A site made mostly of beta strands and small side chains poses an awkward chemical problem. Serine, threonine, alanine and glycine offer little greasy bulk to bury, and any hydroxyl that a binder covers needs a partner to replace the water it loses. The target here, an MmpS family transport accessory protein from Streptomyces, presents such a surface to a nanobody. All the structures and binding effects described here come from computation, and none has been measured.

Target sequence: MRYEVTGTAESVSIAYSTWQDGDQSTSQVTARSLPWTKEVTAKGFMKGATLGVTLGESGGEVACSVIVDDQPPRRATASGAFATATCSGS

Starting nanobody: QVQLVETGGGLVQAGGSLRLSCATSGFTSNAYIGGWYRQAPGKERELVASINFNGETYYADSVKGRFTISRDNAKNTISLEMNSLKPDDTAVYYCNIRIFPYFDEDNWGQGTQVTVSS

In silico complex, binder last:
């Protein structure tokens, strides 16, 4: 599965679901440039895959996407300072 | 279940300082957006300061330079340092968090009264 964040923002704060030893975990990162992508291994687990994005003080526009196998992407958008977007693969 | 407990409110003279603290419990993720809101009588609740999970902060124009929000993940607290207090800062102050993956779901404390006398 793949997480994607695109848009015009200078930097964004990203939280996303990962899996370790069959357990779901949360990872977080600051992306200093867009686009940002992350591939995550989630064998057979489609529920609860989530990508959350928060814009910084500079604002801008952001779109998140969760792509699970060959399924259509799940997308959301946000704009403006400290706005949030949340995408779920379920 | 998520619990937020505010402390540190009280009565203070104009020009004084207070430090509010919000003890958080009932969740294990550090991926949350924290905030302090305030509500004066007859007014709507307004955002005062927020801090996201990477440490970036936001302040309402009315408090910039006077208030500082911080978080301490080791102590599970969100704090608001308030300096150069004015009578217009008088309100009930509420702690708020939104926890990944539910960034659209507010969790509120019960509030703490701050009263600034001239």
């Amino acid at each position: 599965m793949r997480y994607e964040v695109t848009g015009t923002a200078e930097s964004v704060s990203i939280a996303y679901s990962t899996w370790q030893d069959g357990d779901q975990s949360t990872s977080q990162v600051t992306a200093r440039s867009l686009p940002w992508t992350k591939e995550v291994t989630a064998k057979g687990f489609m529920k609860g895959a989530t990508l959350g994005v928060t814009l910084g003080e500079s604002g801008g526009e952001v779109a998140c996407s969760v792509i699970v196998d060959d399924q259509p992407p799940r997308r959301a958008t946000a704009s403006g300072a400290f706005a949030t977007a949340t995408c779920s693969g379920s | 279940q998520v619990q937020l407990v505010e402390t540190g409110g009280g009565l203070v003279q104009a020009g004084g300082s207070l430090r509010l603290s919000c003890a958080t419990s009932g969740f294990t993720s550090n991926a949350y957006i924290g905030g302090w809101y305030r509500q004066a009588p007859g007014k709507e609740r307004e955002l005062v300061a927020s801090i996201n999970f990477n440490g970036e902060t936001y302040y309402a124009d009315s408090v910039k330079g006077r208030f500082t929000i911080s978080r301490d993940n080791a102590k599970n607290t969100i704090s608001l340092e308030m300096n150069s207090l004015k009578p217009d800062d008088t309100a009930v102050y509420y702690c708020n968090i939104r926890i990944f993956p539910y960034f659209d779901e507010d969790n509120w404390g019960q509030g703490t009264q701050v009263t600034v006398s001239s």

Residues are numbered sequentially along each chain, without an antibody numbering scheme. In the starting binder's CDR2 loop, Phe53 lies against target Ser13, Ile14, Ala15 and Gln28, Asn54 hydrogen-bonds to target Ser13 and Thr30, and Tyr58 rests on target Phe82. In CDR3, Phe100 spans target Ala15, Tyr16, Thr26, Thr50, Leu51 and Gly52, Pro101 meets target Thr50, and Phe103 covers target Gly52 and Thr84. Each round swaps binder residues in the running best, which is initially this design.

## Round 1: S29D

S29D, in CDR1, ranks level with the starting design. Binder Ser29 has no stable contact, whereas aspartate hydrogen-bonds to target Thr26. The new bond may only repay the cost of taking both groups from water. The swap is not kept.

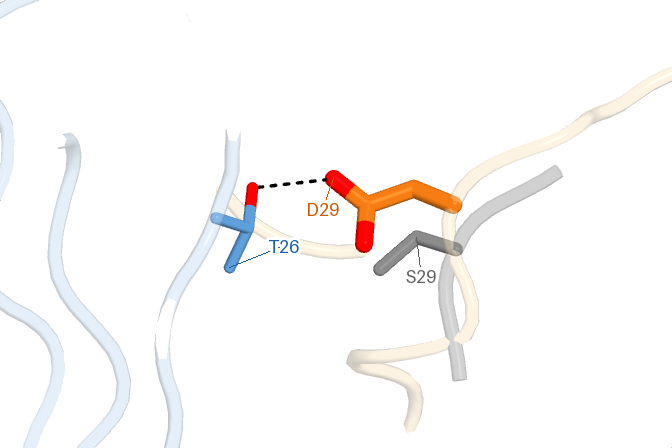
S29D beside target Thr26, with the old side chain in gray, the new one in orange and the target in blue. Here and below, any dashes link polar atoms that lie close in one sampled model; the text follows the consensus of the predictions, so the two can differ.

## Round 2: A31R/N54A

A31R/N54A, across CDR1 and CDR2, is a large predicted loss and is dropped. Binder Ala31 grazes target Ala15, Thr26 and Gln28, where arginine may not fit, and alanine cannot make the side-chain hydrogen bonds of binder Asn54. The variant cannot be placed reliably on the target, so both explanations are conjecture.

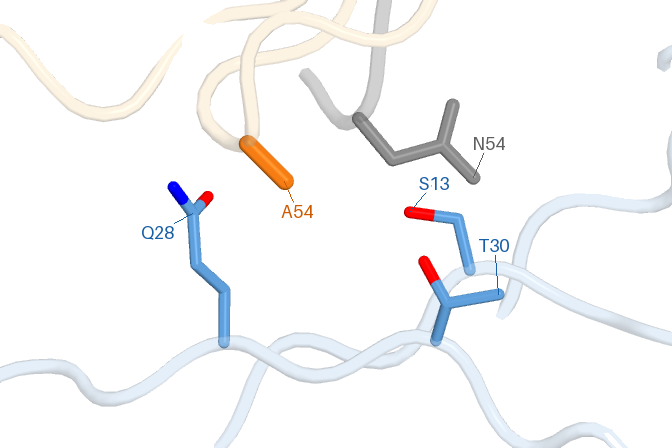
N54A with target Ser13, Gln28 and Thr30.

## Round 3: S50N/N54T

The CDR2 pair S50N/N54T scores above the running best. Binder Asn50 reaches target Phe82, where serine had no lasting contact. Binder Thr54 keeps the hydrogen bond to target Ser13 but gives up the one to Thr30. Nearby, binder Asn52 gains contact with target Phe82, and binder Tyr58 with target Ala81. Better enclosure of the Phe82 ring may explain the gain, though neither swap can be credited alone. Both carry forward.

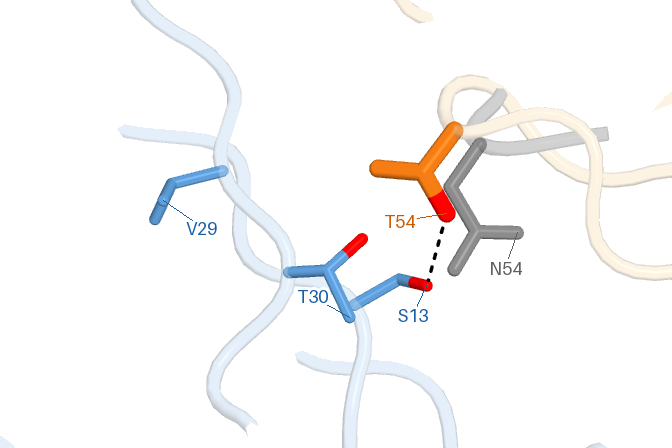
N54T with target Ser13, Val29 and Thr30.

## Round 4: N30E/F53K

With N30E/F53K, in CDR1 and CDR2, predicted binding is much weaker, and the pair is discarded. Binder Asn30 only brushes target Gln28, but binder Phe53 covers target Ser13 through Ala15, Gln28 and Thr54. No dependable model of the new complex emerges. Trading that broad ring for a flexible, charged chain is the likelier cause, although the glutamate may contribute.

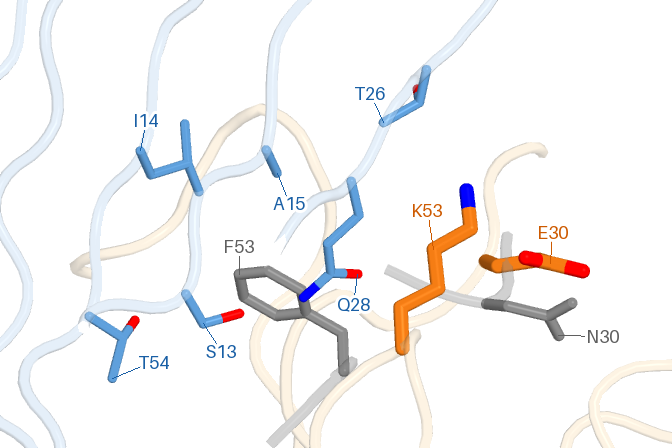
N30E/F53K with target Ser13, Ile14, Ala15, Thr26, Gln28 and Thr54.

## Round 5: Y58L

Y58L, in CDR2, is a predicted gain and joins the running best. Tyrosine touches target Ala81 and Phe82; leucine keeps both and adds target Glu57. This position evidently does not need a ring, and a shorter, branched hydrocarbon may settle more closely where the target's loops meet the strand.

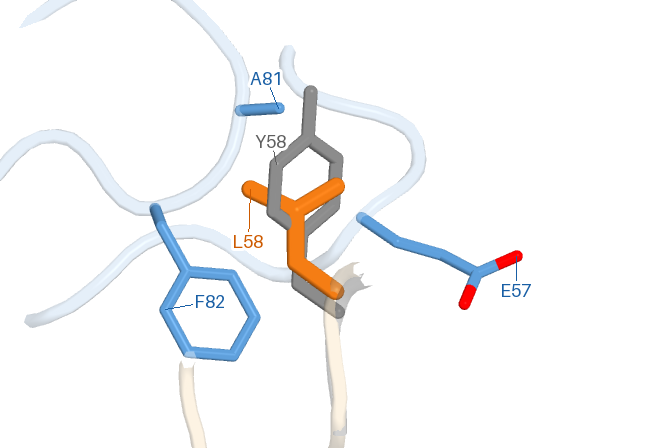
Y58L with target Glu57, Ala81 and Phe82.

## Round 6: N52F/T54F

N52F/T54F, both in CDR2, ranks far worse and is set aside. In the running best, binder Asn52 and Thr54 each hydrogen-bond to target Ser13. Phenylalanines would add bulk while depriving that hydroxyl of partners, a plausible penalty, though the variant's position on the target is unresolved.

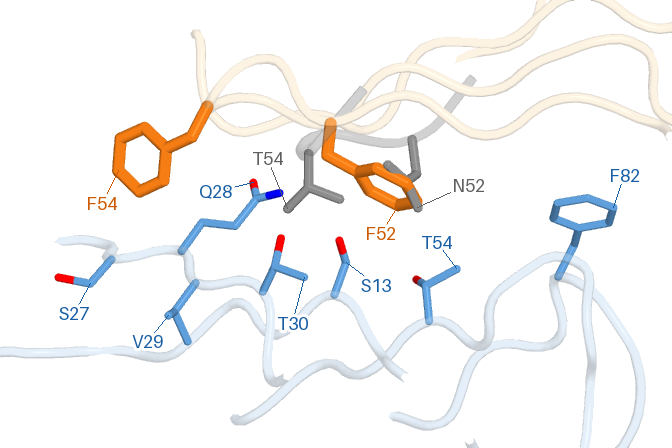
N52F/T54F with target residues including Ser13, Thr30, Thr54 and Phe82.

## Round 7: L58F/P101S

L58F/P101S, in CDR2 and CDR3, is predicted to be very harmful and is not retained. It replaces the leucine against target Glu57, Ala81 and Phe82 and the proline against target Thr50, leaving no trustworthy bound arrangement. Since earlier designs accommodate a ring at binder position 58, suspicion falls more on losing proline's rigidity, but this pair cannot settle the matter.

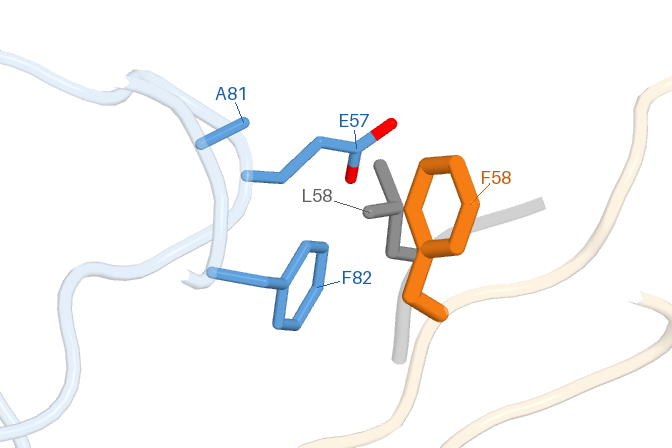
L58F with target Glu57, Ala81 and Phe82.

## Round 8: F53Y/E56D

Predicted binding is stronger with F53Y/E56D, and both CDR2 swaps carry forward. Binder Tyr53 preserves the ring's contacts and the backbone hydrogen bond to target Gln28. It also lies against target Thr54 and hydrogen-bonds to that residue and to the backbone of target Ser13. Binder Asp56 settles against target Phe82, which glutamate only skimmed. A ring tipped with a hydroxyl seems well suited to small, polar neighbors, although the aspartate may share the credit.

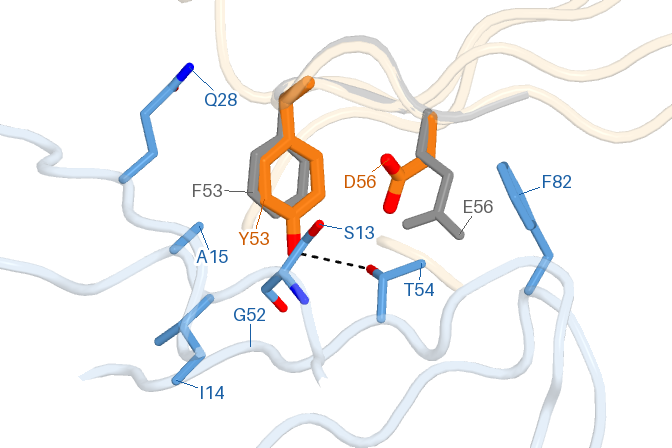
F53Y/E56D with target residues including Ser13, Gln28, Thr54 and Phe82.

## Round 9: F100I

F100I, in CDR3, scores far below the running best, so phenylalanine stays. Its ring reaches target Ala15, Tyr16, Thr26 and Thr50 through Gly52, whereas isoleucine meets only target Thr84. The disturbance spreads: binder Tyr53 loses its backbone bond to target Gln28, binder Leu58 leaves target Ala81, and binder Phe103 leaves target Gly52. Hydrophobicity alone appears insufficient, probably because a flat ring can lie across strands in a way that a branched chain cannot.

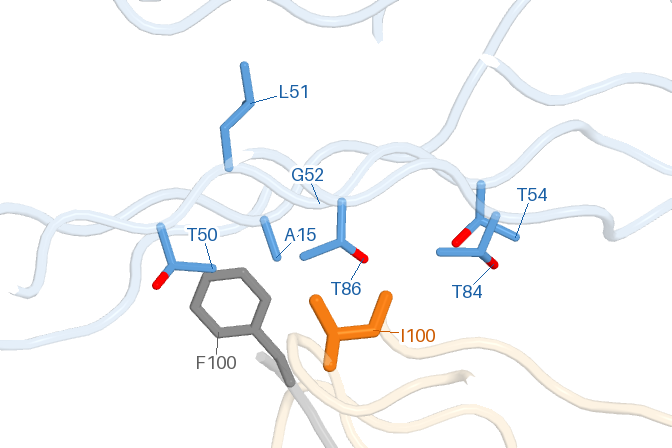
F100I with target residues including Ala15, Thr50, Gly52 and Thr84.

## Round 10: A31F/I33T

The CDR1 pair A31F/I33T brings a large predicted loss and is rejected. Phenylalanine may crowd the target around Ala15, Thr26 and Gln28, as arginine might in round 2. Threonine also puts a hydroxyl where binder Ile33 offers hydrocarbon to target Thr54 and Phe82. The modelled complex is too uncertain to distinguish these possibilities.

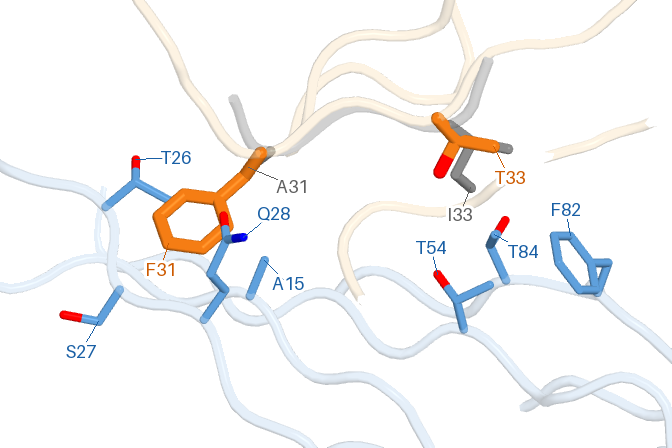
A31F/I33T laid onto the earlier design's pose, with target residues including Ala15, Gln28, Thr54 and Phe82.

## Round 11: N50G/N52E

N50G/N52E, in CDR2, ranks much worse and is left behind. Binder Gly50 hardly reaches target Phe82, while binder Glu52 retains the bond to target Ser13 and touches target Thr54 and Phe82. Contacts appear elsewhere, including binder Leu47 against target Phe82, but binder Asp56 leaves that ring, and binder Tyr53 loses its backbone bond to target Gln28. A loosened backbone or a partly buried charge may outweigh the new contacts.

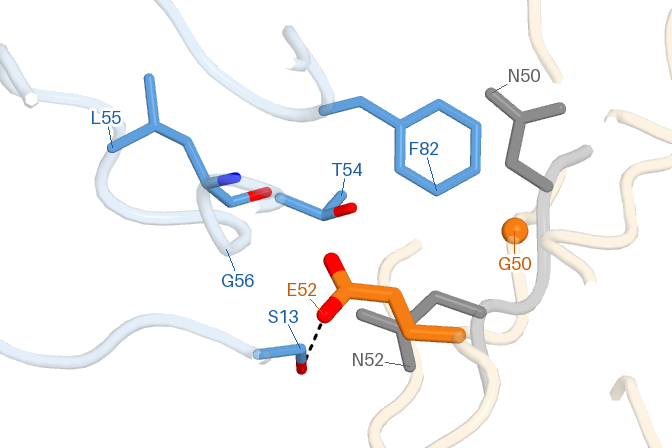
N50G/N52E with target Ser13, Thr54, Leu55, Gly56 and Phe82.

## Round 12: S29D/E105Y

S29D/E105Y, in CDR1 and CDR3, is predicted to be harmless but no help, so neither swap is kept. Binder Asp29 again hydrogen-bonds to target Thr26, and now also rests against it. Binder position 105 has no persistent contact as either residue. As in round 1, an extra bond need not improve a design.

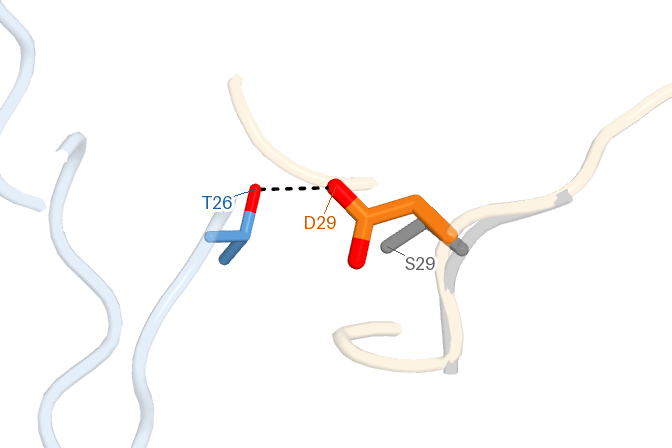
S29D with target Thr26.

## Round 13: I33V/I51P

I33V/I51P, in CDR1 and CDR2, scores far below the running best and is dropped. Binder Val33 keeps target Thr54 but loses Phe82, and binder Pro51 loses isoleucine's faint contact with that ring. Binder Tyr53 gains a bond to the backbone of target Ala15 while losing those to target Gln28 and Thr54. Proline may distort the start of CDR2, though the shorter valine could also matter.

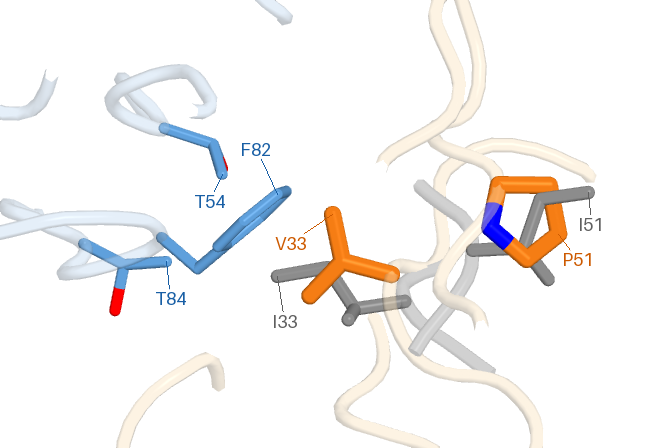
I33V/I51P with target Thr54, Phe82 and Thr84.

## Round 14: T57S/R98F

Predicted binding is far weaker with T57S/R98F, in CDR2 and CDR3, and the running best stands. Binder Thr57 has only glancing contact with target Glu57 and Phe82, as does binder Arg98 with target Thr84. The variant has no reliable placement, and these marginal contacts do not explain the loss.

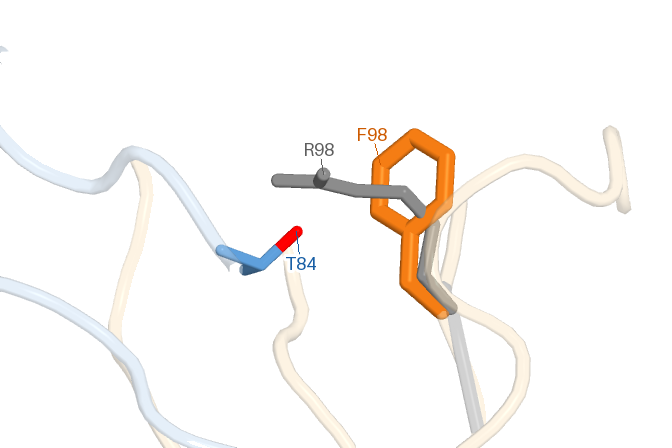
R98F laid onto the earlier design's pose, with target Thr84.

## Round 15: I51F/P101V

I51F/P101V, in CDR2 and CDR3, ranks far worse and is discarded. Binder Ile51 scarcely meets target Phe82, so a ring there may chiefly disturb the nanobody itself. Valine could offer hydrocarbon to target Thr50, but lacks proline's backbone constraint. Without a credible bound structure, either swap could be responsible.

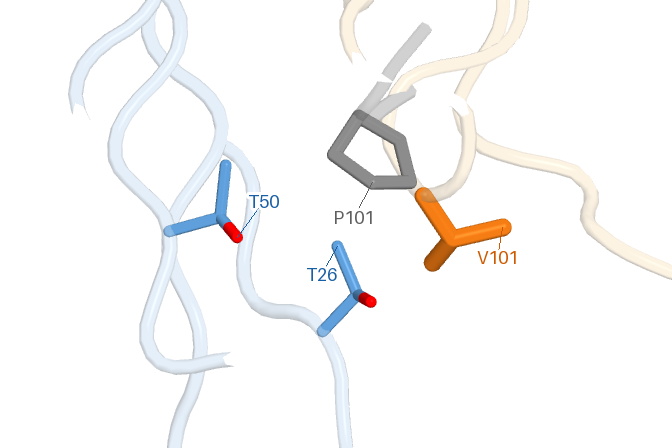
P101V with target Thr26 and Thr50.

## Round 16: P101D

P101D alone is a large predicted loss, so CDR3 keeps its proline. That ring sits against target Thr50, while the aspartate variant finds no convincing fit. Charge may hurt, but the serine and valine variants also fare badly, albeit with partner swaps. A need for proline to shape the loop between binder Phe100 and Phe103 would fit all three.

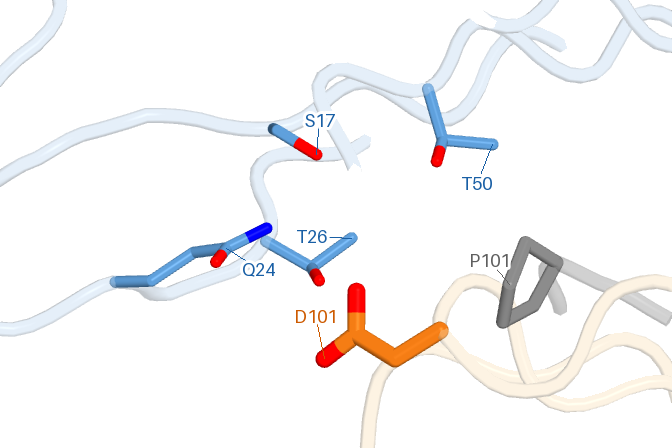
P101D with target Ser17, Gln24, Thr26 and Thr50.

## Round 17: F103S

F103S, in CDR3, is predicted to be strongly harmful and is not adopted. Phenylalanine covers target Gly52 and Thr84, whereas serine holds no contact, and binder Tyr53 also lets go of target Thr54. Because glycine has no side chain, the binder probably needs a large one to reach the strand here.

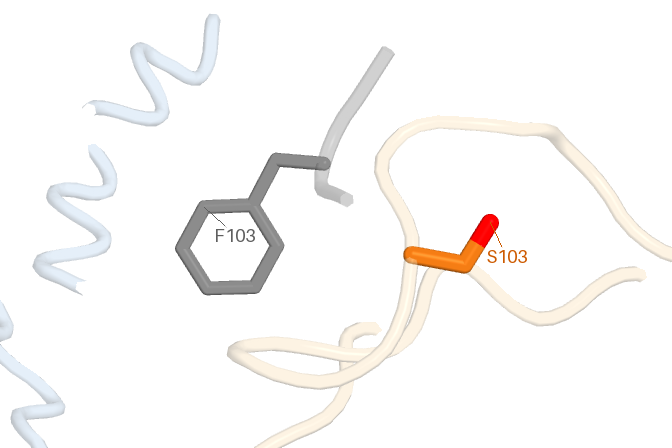
F103S, with the old binder laid onto the new pose and no target residue close enough to draw.

## Round 18: N30A/I51V

N30A/I51V, in CDR1 and CDR2, leaves the ranking essentially unchanged and is not carried forward. Before and after, binder position 30 merely brushes target Gln28, and position 51 target Phe82. Valine preserves isoleucine's branched, aliphatic character, which may explain why this variant is tolerated when those with proline or phenylalanine there are not.

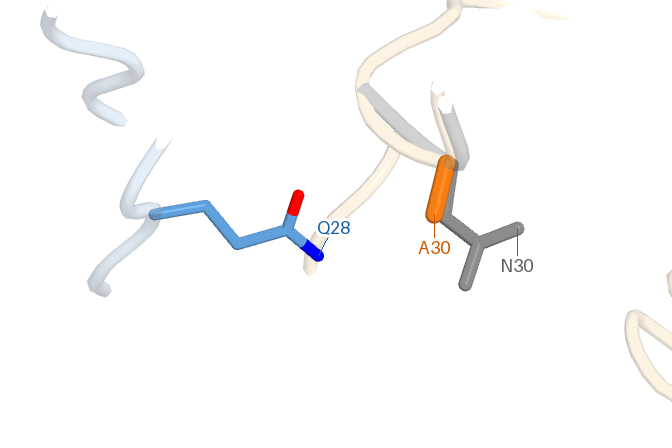
N30A with target Gln28.

## Round 19: Y53R/F103Y

Y53R/F103Y, in CDR2 and CDR3, scores far below the running best and is rejected. Arginine is unlikely to reproduce the fit of binder Tyr53 around target Ser13 and Thr54, echoing the lysine of round 4. The added hydroxyl near target Gly52 and Thr84 might also be costly. The new contacts are too uncertain to read.

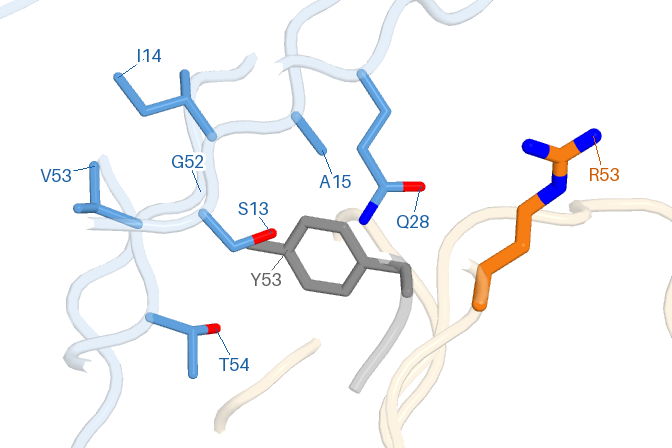
Y53R with target residues including Ser13, Ala15, Gln28 and Thr54.

## What this target wants

The overall best is the round 8 design, carrying S50N/F53Y/N54T/E56D/Y58L, all in CDR2. It ranks far better than the start, and its interface is predicted with moderate confidence.

Final nanobody: QVQLVETGGGLVQAGGSLRLSCATSGFTSNAYIGGWYRQAPGKERELVANINYTGDTLYADSVKGRFTISRDNAKNTISLEMNSLKPDDTAVYYCNIRIFPYFDEDNWGQGTQVTVSS

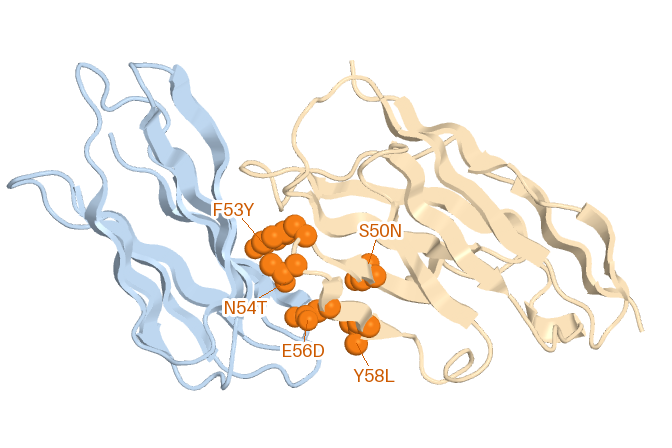
The final complex, with the target in pale blue, the binder in pale orange and the side chains that differ from the start as orange spheres.

The predictions favor aromatic rings laid over the target's small strand residues. Binder Phe100 and Phe103, with Pro101 between them, have the clearest support, since a lone swap at each brings a large predicted loss. At binder position 53, the favored design has tyrosine, which combines a ring with hydrogen bonds to target Ser13 and Thr54.

Around target Ser13, the predictions favor compact, neutral hydrogen-bonding partners such as binder Asn52 and Thr54. Around target Phe82, they favor a close surround of binder Ile33, Asn50, Asn52, Asp56 and Leu58, although only leucine's benefit is isolated.

They disfavor replacing the rings at binder positions 100 and 103 with smaller side chains, or giving up Pro101. On the less certain evidence of paired swaps, they also disfavor positive charge at binder position 53, bulk at 31, 52 or 54, glycine at 50, and proline or phenylalanine at 51. An extra hydrogen bond from position 29 brings no predicted gain, so the priority is to keep the rings seated, target Ser13 partnered and target Phe82 enclosed.